Biochemist: The target is a DUF1652 domain-containing protein from Pseudomonas.

Target sequence: MNMKQIAGLFEDFIPSYECHASPGAQGSITLQFDSRVTSDAHFTIQGITPERLANEQRILEISQTLQDEFALVRAGLHRKPHV

Starting nanobody, numbered sequentially along the chain: QVQLVESGGGLVQAGGSLRLSCAASGSIENIRLMGWYRQAPGKERELVAAIVTRLGLTYYADSVKGRFTISRDNAKNTVYLQMNSLKPEDTAVYYCAALDSVDGKDYWGQGTQVTVSS

Here is the predicted structure of the unmutated complex.
């Protein structure tokens, strides 16, 4: 599965984000996600082994985790410090 | 339950570099997100960079993207912020923060001053 196919599947599973997949260090893959809705939501994952992105089912599983993690970081953007 | 200890702040000339460290201890098993916030005088505290522990997802504010790098040393439960190409507008108190996904509590360090002279 090539970088465009990987990015396309992530965009299918997370349609509110654009995805760019590129080669990383030591044969790893870097994923960049940019929100189509807000201009300040940009997320990066470096160092993913190609095996973790080898098929649609594995990409679906990672997509589900990413949606939870995007929400966690976005909630952090609005957190008030505890005194 | 969770203690965060920051270090590495200081005075540096524009274009210089600093590395901040944040060591976490205590009941840290449910900490999902660690990050750096900063607050300049008269401004609201803003999230500068964050790292999520499961996939290593990173976030950077647009103003620091390409200049700052967040990383984590899992063995030491320490998060670092490598700050390169520093600008006077980066001058702020930098706070380490940790977010527990189970109890919903935020934990904060005491802050470390970063001052960038022009």
């Amino acid at each position: 599965m090539n970088m465009k196919q990987i990015a396309g599947l992530f965009e299918d599973f997370i349609p509110s984000y654009e995805c760019h997949a590129s080669p990383g260090a030591q044969g790893s893959i870097t994923l960049q996600f940019d929100s189509r809705v807000t201009s300040d939501a940009h997320f990066t994952i470096q160092g993913i082994t190609p095996e973790r992105l080898a098929n649609e089912q594995r990409i679906l599983e990672i997509s589900q985790t990413l949606q939870d993690e995007f929400a966690l970081v976005r909630a952090g953007l609005h957190r008030k410090p505890h005194v | 339950q969770v203690q965060l200890v920051e270090s590495g702040g200081g005075l540096v000339q524009a274009g210089g570099s600093l590395r901040l460290s944040c060591a976490a201890s205590g009941s840290i098993e449910n900490i999902r997100l660690m990050g750096w916030y900063r607050q300049a005088p008269g401004k609201e505290r803003e999230l500068v960079a964050a790292i999520v522990t499961r996939l290593g997802l990173t976030y950077y504010a647009d103003s620091v993207k390409g200049r700052f790098t967040i990383s984590r040393d899992n063995a030491k439960n320490t998060v670092y912020l490598q700050m390169n190409s520093l600008k006077p507008e980066d001058t702020a108190v930098y706070y380490c923060a940790a977010l527990d996904s189970v109890d919903g509590k935020d934990y904060w360090g005491q802050g470390t001053q970063v001052t960038v002279s022009s």

Structural biologist: The structures are computed, and every verdict on binding comes from assessing those predicted interfaces, not from measurement.

Biochemist: How does the nanobody fare with R32F, L57Y and L99Y?

Structural biologist: It is predicted to bind far worse. Originally, L57 in CDR2 nestles among the target's F43, I45, E69 and F70, L99 in CDR3 meets target R79, and R32 in CDR1 only grazes the surface. With these aromatic replacements, no reliable binding arrangement emerges. Crowding is plausible, but no single swap can be blamed.

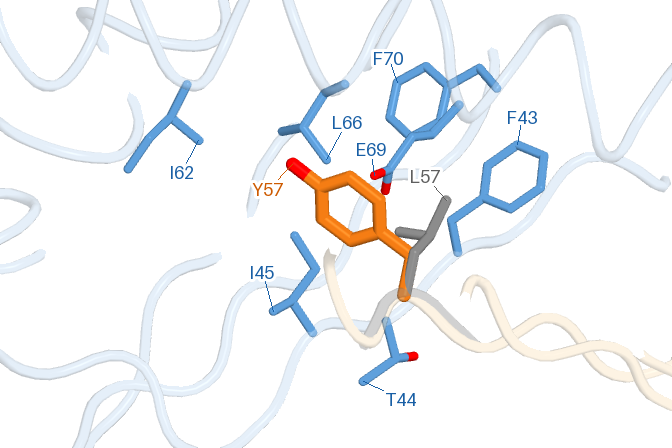
L57Y is overlaid on the earlier pose near F43, I45, E69 and F70, with the old side chain gray, the new one orange and target residues blue. Dashes in these pictures mark polar contacts in a single prediction; a bond that most other predictions lack is treated as absent in the text.

Biochemist: What about L33F, V52H and T58Q?

Structural biologist: The modelled interaction gets much weaker. In the starting design, L33 rests against the target's L72 and V73, V52 touches its E69, and T58 hydrogen-bonds to its T44 backbone. This candidate's placement is too uncertain to say what replaces those contacts.

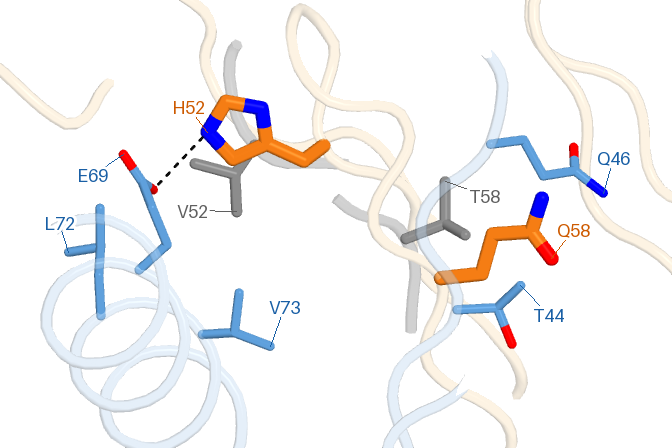
T58Q and V52H are shown with target T44, Q46, E69, L72 and V73.

Biochemist: And D103R, in CDR3?

Structural biologist: It ranks about the same. Neither side chain makes lasting contact with the target, which probably explains why reversing the charge matters so little. The starting sequence remains the working design.

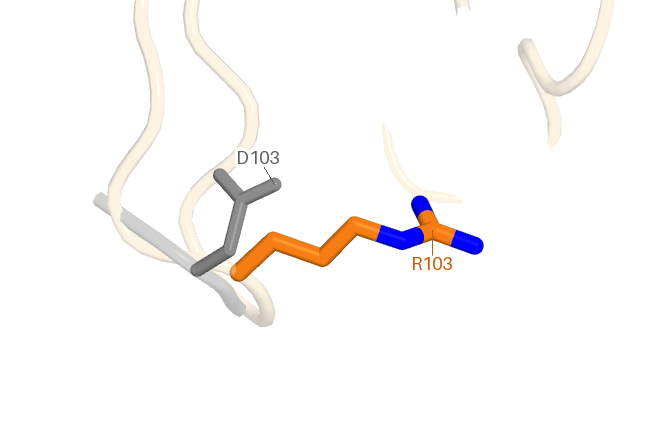
D103R is shown with no target residue near enough to draw.

Biochemist: What does T58M do?

Structural biologist: It comes out ahead in the prediction and becomes the working design. This CDR2 position keeps its backbone-to-backbone hydrogen bond with T44, on a target strand. Threonine's additional bond goes, but the longer methionine lies against target T44 and Q46, and that added packing seems to outweigh the loss.

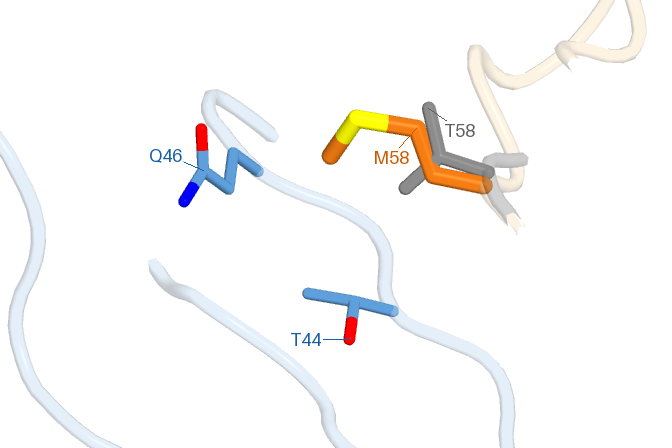
T58M is shown beside target T44 and Q46.

Biochemist: Suppose we add L57I and Y59M.

Structural biologist: That candidate ranks far worse, and the prediction cannot place it with confidence. In the working design, L57 and Y59 together cover a largely hydrophobic target patch, with Y59 against F43, V73 and L77. Isoleucine branches closer to the backbone and methionine lacks a ring, so either might spoil the fit.

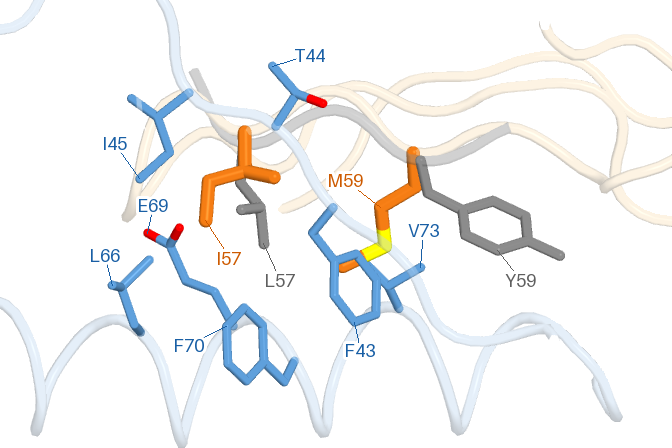
L57I and Y59M are overlaid on the earlier pose near target F43, I45, F70 and V73.

Biochemist: How about L33F with Y59L?

Structural biologist: Predicted binding is much worse, again without a dependable pose. Both original side chains touch target V73, so enlarging one and shrinking the other may disturb a shared surface. Their effects cannot be separated.

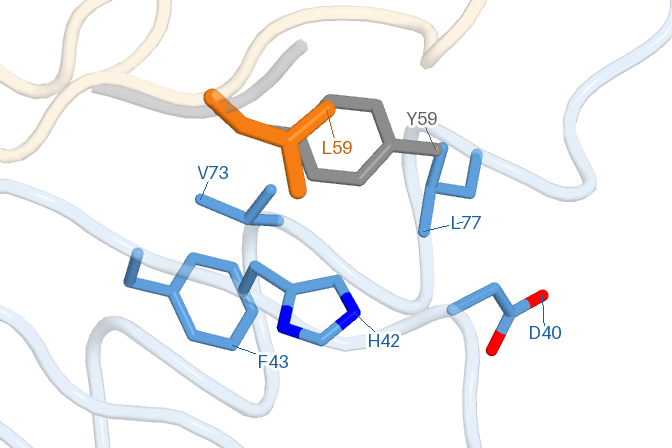
Y59L is shown with target H42, F43, V73 and L77.

Biochemist: What happens with L33Y, L99T and V102G?

Structural biologist: The modelled interaction gets stronger, and all three join the working design. Y33 retains leucine's contacts with the target's L72 and V73 and reaches G76, further along that helix. T99 gives up a contact with target L72 but adds a hydrogen bond to R79, a good partner for its hydroxyl. Position 102 stays clear of the target, while the nanobody's L55 gains target I62. The credit belongs to the set, though Y33 shows that a ring can fit there.

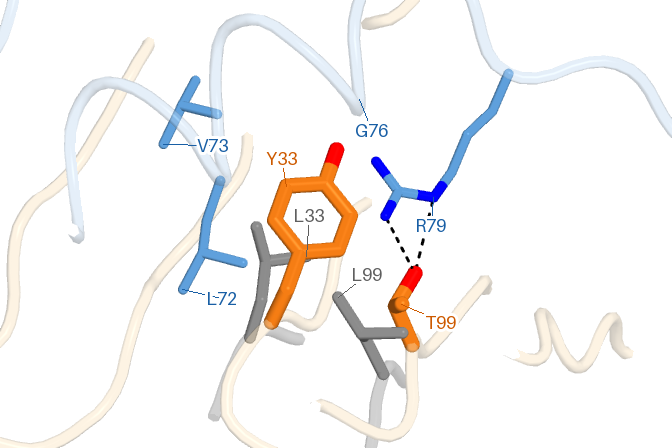
L33Y and L99T are shown with target L72, V73, G76 and R79.

Biochemist: What is the verdict on L57W and M58T?

Structural biologist: They come out far behind in the prediction, with no trustworthy pose. The reversion removes the methionine that lies against target T44 and Q46. Since threonine was compatible with binding in the starting model, I also suspect tryptophan is too bulky for leucine's place among target F43, I45, L66, E69 and F70.

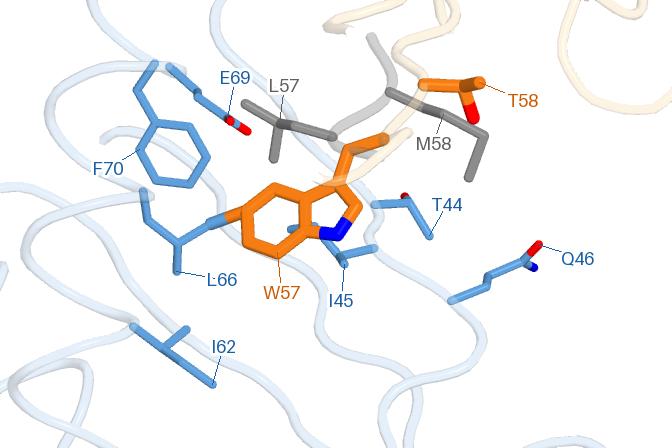
L57W and M58T are shown with target T44, I45, Q46, L66 and F70.

Biochemist: And R54Y?

Structural biologist: The ranking is essentially unchanged, so it isn't kept. By now R54, in CDR2, only brushes target E69, and tyrosine merely skims T65 and E69. The nanobody's T99 loses its packing against target R79. Arginine's charge appears dispensable here.

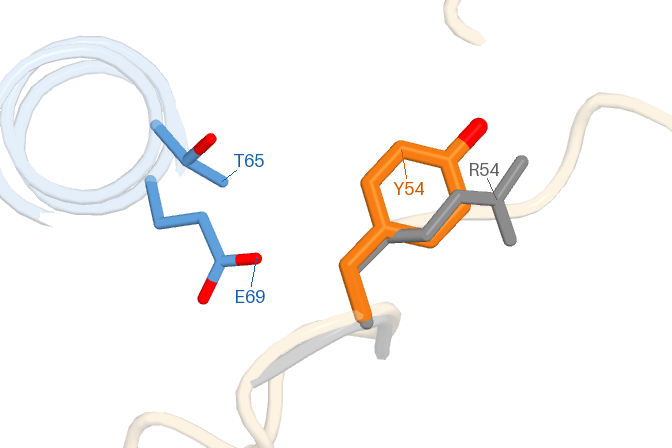
R54Y is shown near target T65 and E69.

Biochemist: What comes of T53P, G56D and Y59L?

Structural biologist: The nanobody is predicted to bind much worse. P53 loses threonine's faint contact with target E69, and D56, like glycine, hardly engages. L59 touches the target's A41, H42, F43 and V73 but misses L77. The nanobody's V52 and L55 also shed contacts. Proline and the loss of glycine could be reshaping CDR2, though the missing ring may contribute.

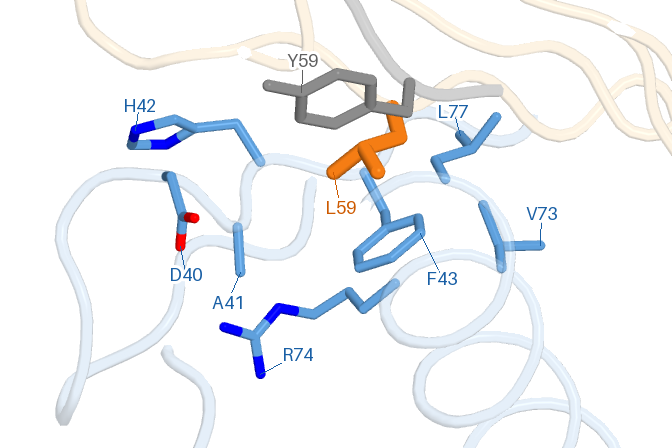
Y59L is shown with target A41, H42, F43, V73 and L77.

Biochemist: How do L55I and G56N compare?

Structural biologist: They rank far worse. L55 spans the target's I45, I62, T65, L66 and E69, and its backbone hydrogen-bonds to E69. Isoleucine keeps only the packing with L66 and E69, while N56 adds little. The nanobody's R32, Y33 and M58 lose contacts too, suggesting that a changed loop shape unsettles the wider interface.

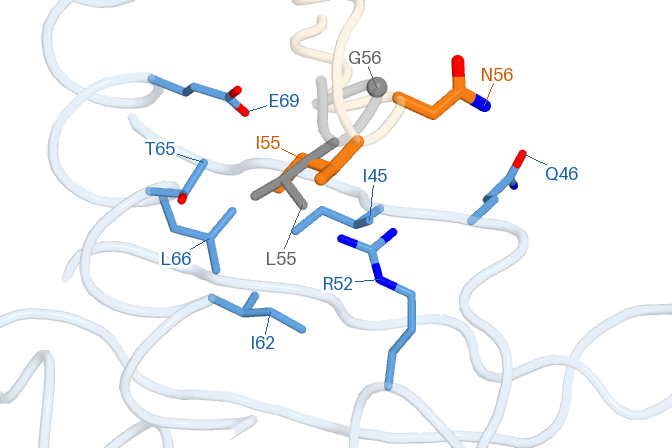
L55I and G56N are shown with target I45, I62, T65, L66 and E69.

Biochemist: What about R54G and L57A?

Structural biologist: This candidate is predicted to bind better and becomes the working design. G54 remains peripheral. A57 gives up target F43 and L66 but still touches I45, E69 and F70, and the backbones of both G56 and A57 now hydrogen-bond to target E69. The costs are R32's salt bridge to E69 and some of L55's packing. My inference is that the smaller residues together let the loop backbone settle around the glutamate.

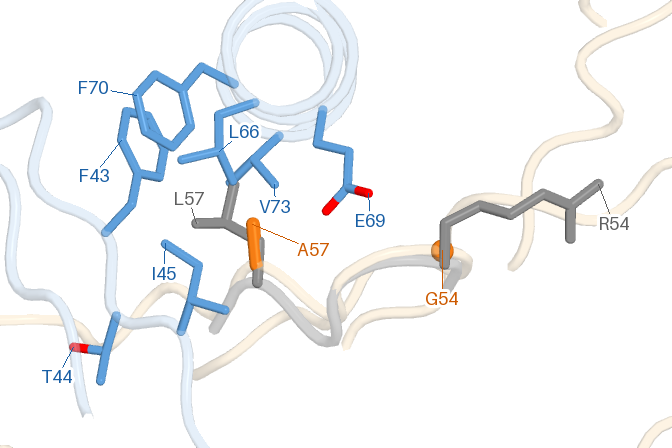
L57A and R54G are shown with target F43, I45, L66, E69 and F70.

Biochemist: And G56H with Y59L?

Structural biologist: The pair falls far behind in the prediction. H56 loses glycine's backbone hydrogen bond to target E69. L59 retains the target's F43, V73 and L77 but lacks tyrosine's contact with H42. Either loss could matter.

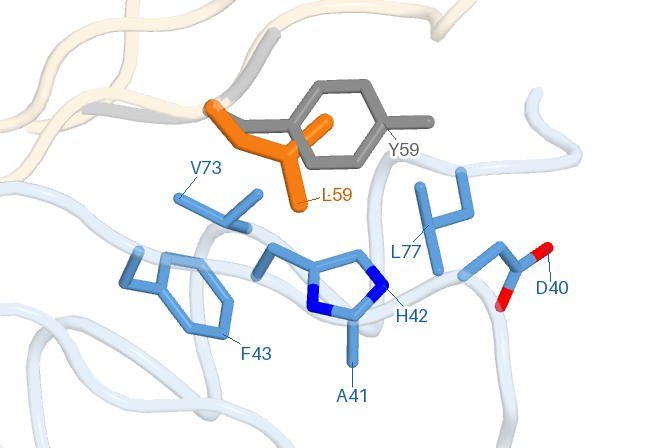
Y59L is shown with target H42, F43, V73 and L77.

Biochemist: What does T53I do?

Structural biologist: The modelled interaction stays about level, and the working design stands. Threonine scarcely reaches target E69, and isoleucine has no stable contact. Elsewhere, the nanobody's E44 gains a salt bridge to target K80 and its D62 a hydrogen bond to target H42, without evident benefit.

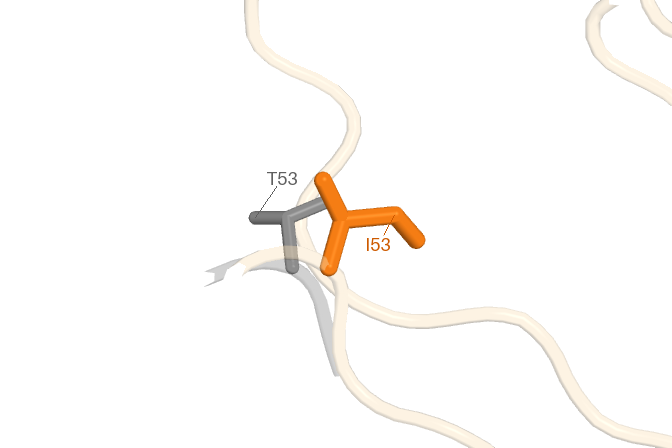
T53I is shown with no target residue within drawing range.

Biochemist: How about Y33L, T53P and Y59W?

Structural biologist: That combination ranks worse. L33 keeps target V73 but loses L72 and G76, P53 makes no lasting contact, and T99 loses packing against target R79. W59 preserves tyrosine's contacts and adds a hydrogen bond to the target's D40 backbone, so the setback may originate in the other swaps.

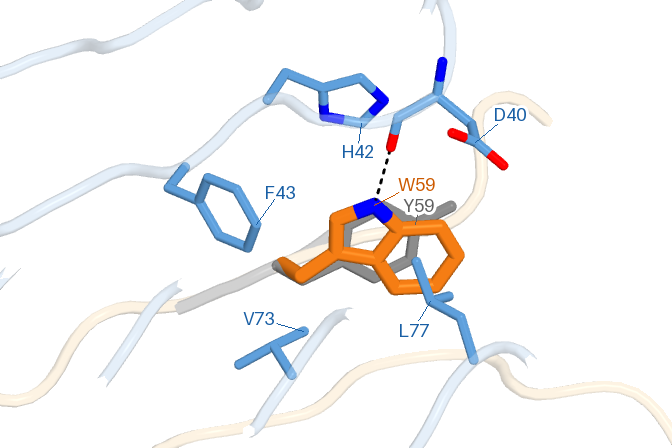
Y59W is shown with target D40, H42, F43, V73 and L77.

Biochemist: And G56F with Y59F?

Structural biologist: The modelled interaction weakens. F56 keeps the backbone hydrogen bond to target E69 but gains no packing. F59 holds the target's F43, V73 and L77 while losing H42. Tyrosine's hydroxyl or glycine's conformational freedom may be missed, but the pair leaves that unresolved.

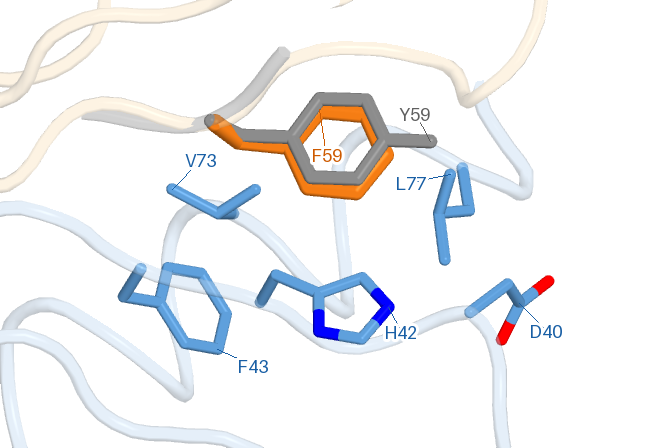
Y59F is shown with target H42, F43, V73 and L77.

Biochemist: What happens with V52M?

Structural biologist: It is predicted to bind far worse. Methionine keeps valine's contacts with target E69 and L72 and adds V73. However, Y33 loses target G76, A57 loses target F70, and G56's hydrogen bond to E69 disappears. The longer side chain probably pushes its neighbors out of position.

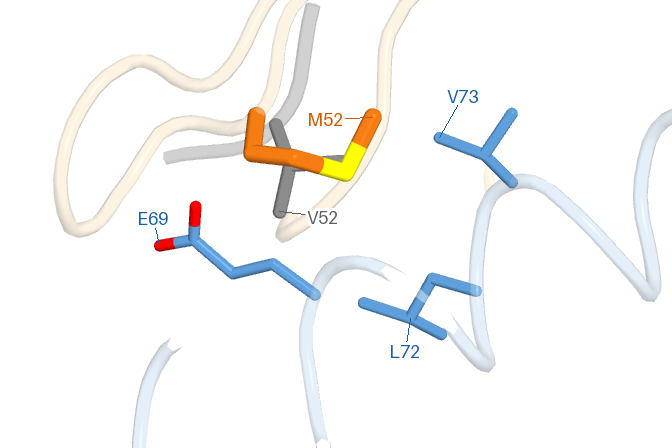
V52M is shown with target E69, L72 and V73.

Biochemist: And Y59E?

Structural biologist: It comes out far behind in the prediction. Glutamate still touches the target's F43, V73 and L77 but loses H42, while Y33 and D106 lose packing against target L72 and R79, respectively. A charge replacing a broad ring is probably a poor match for this hydrophobic patch.

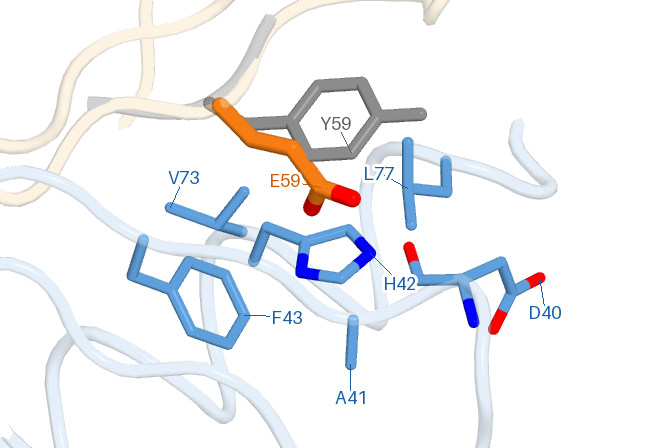
Y59E is shown with target H42, F43, V73 and L77.

Biochemist: Which design is best overall?

Structural biologist: The one carrying L33Y, R54G, L57A, T58M, L99T and V102G. It ranks far better than the start, with a confidently predicted interface.

Final sequence: QVQLVESGGGLVQAGGSLRLSCAASGSIENIRYMGWYRQAPGKERELVAAIVTGLGAMYYADSVKGRFTISRDNAKNTVYLQMNSLKPEDTAVYYCAATDSGDGKDYWGQGTQVTVSS

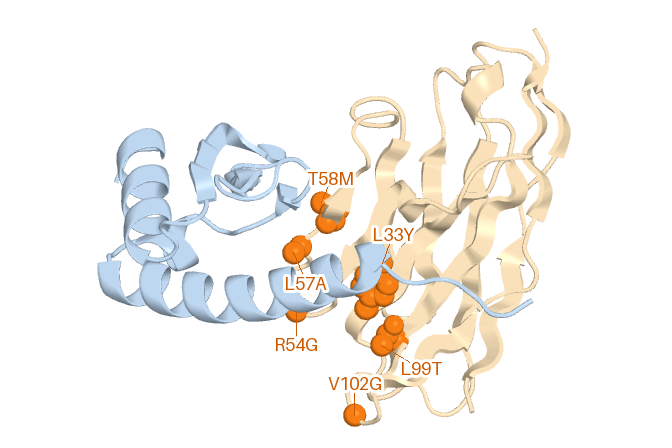
The final complex shows the target in pale blue, the binder in pale orange and the side chains changed from the start as orange spheres.

Biochemist: So what does this target want from a binder?

Structural biologist: The predictions favor a compact CDR2 fitted between the target's strand and helix. The backbones of L55, G56 and A57 hydrogen-bond to target E69, with small residues at 54, 56 and 57 and valine at 52. Leucine at 55 covers target I62, T65 and L66. Methionine at 58 adds packing to the backbone pairing with target T44, and tyrosine at 59 covers target H42, F43, V73 and L77.

Further along, they favor tyrosine at 33 against target L72, V73 and G76, and polar partners for target R79: T99's hydrogen bond and D106's salt bridge. The framework's Y37, R45, L47 and W108 complete the contact with the target's G76 to P81 stretch.

The clearest things to avoid are methionine's extra length at 52 and a negative charge at 59. Bulk at 57, replacing G56, isoleucine at 55, proline at 53 and other replacements for Y59 also look unfavorable, though they appear only in combinations. Single swaps at the fringe, such as T53I, R54Y and D103R, make little predicted difference.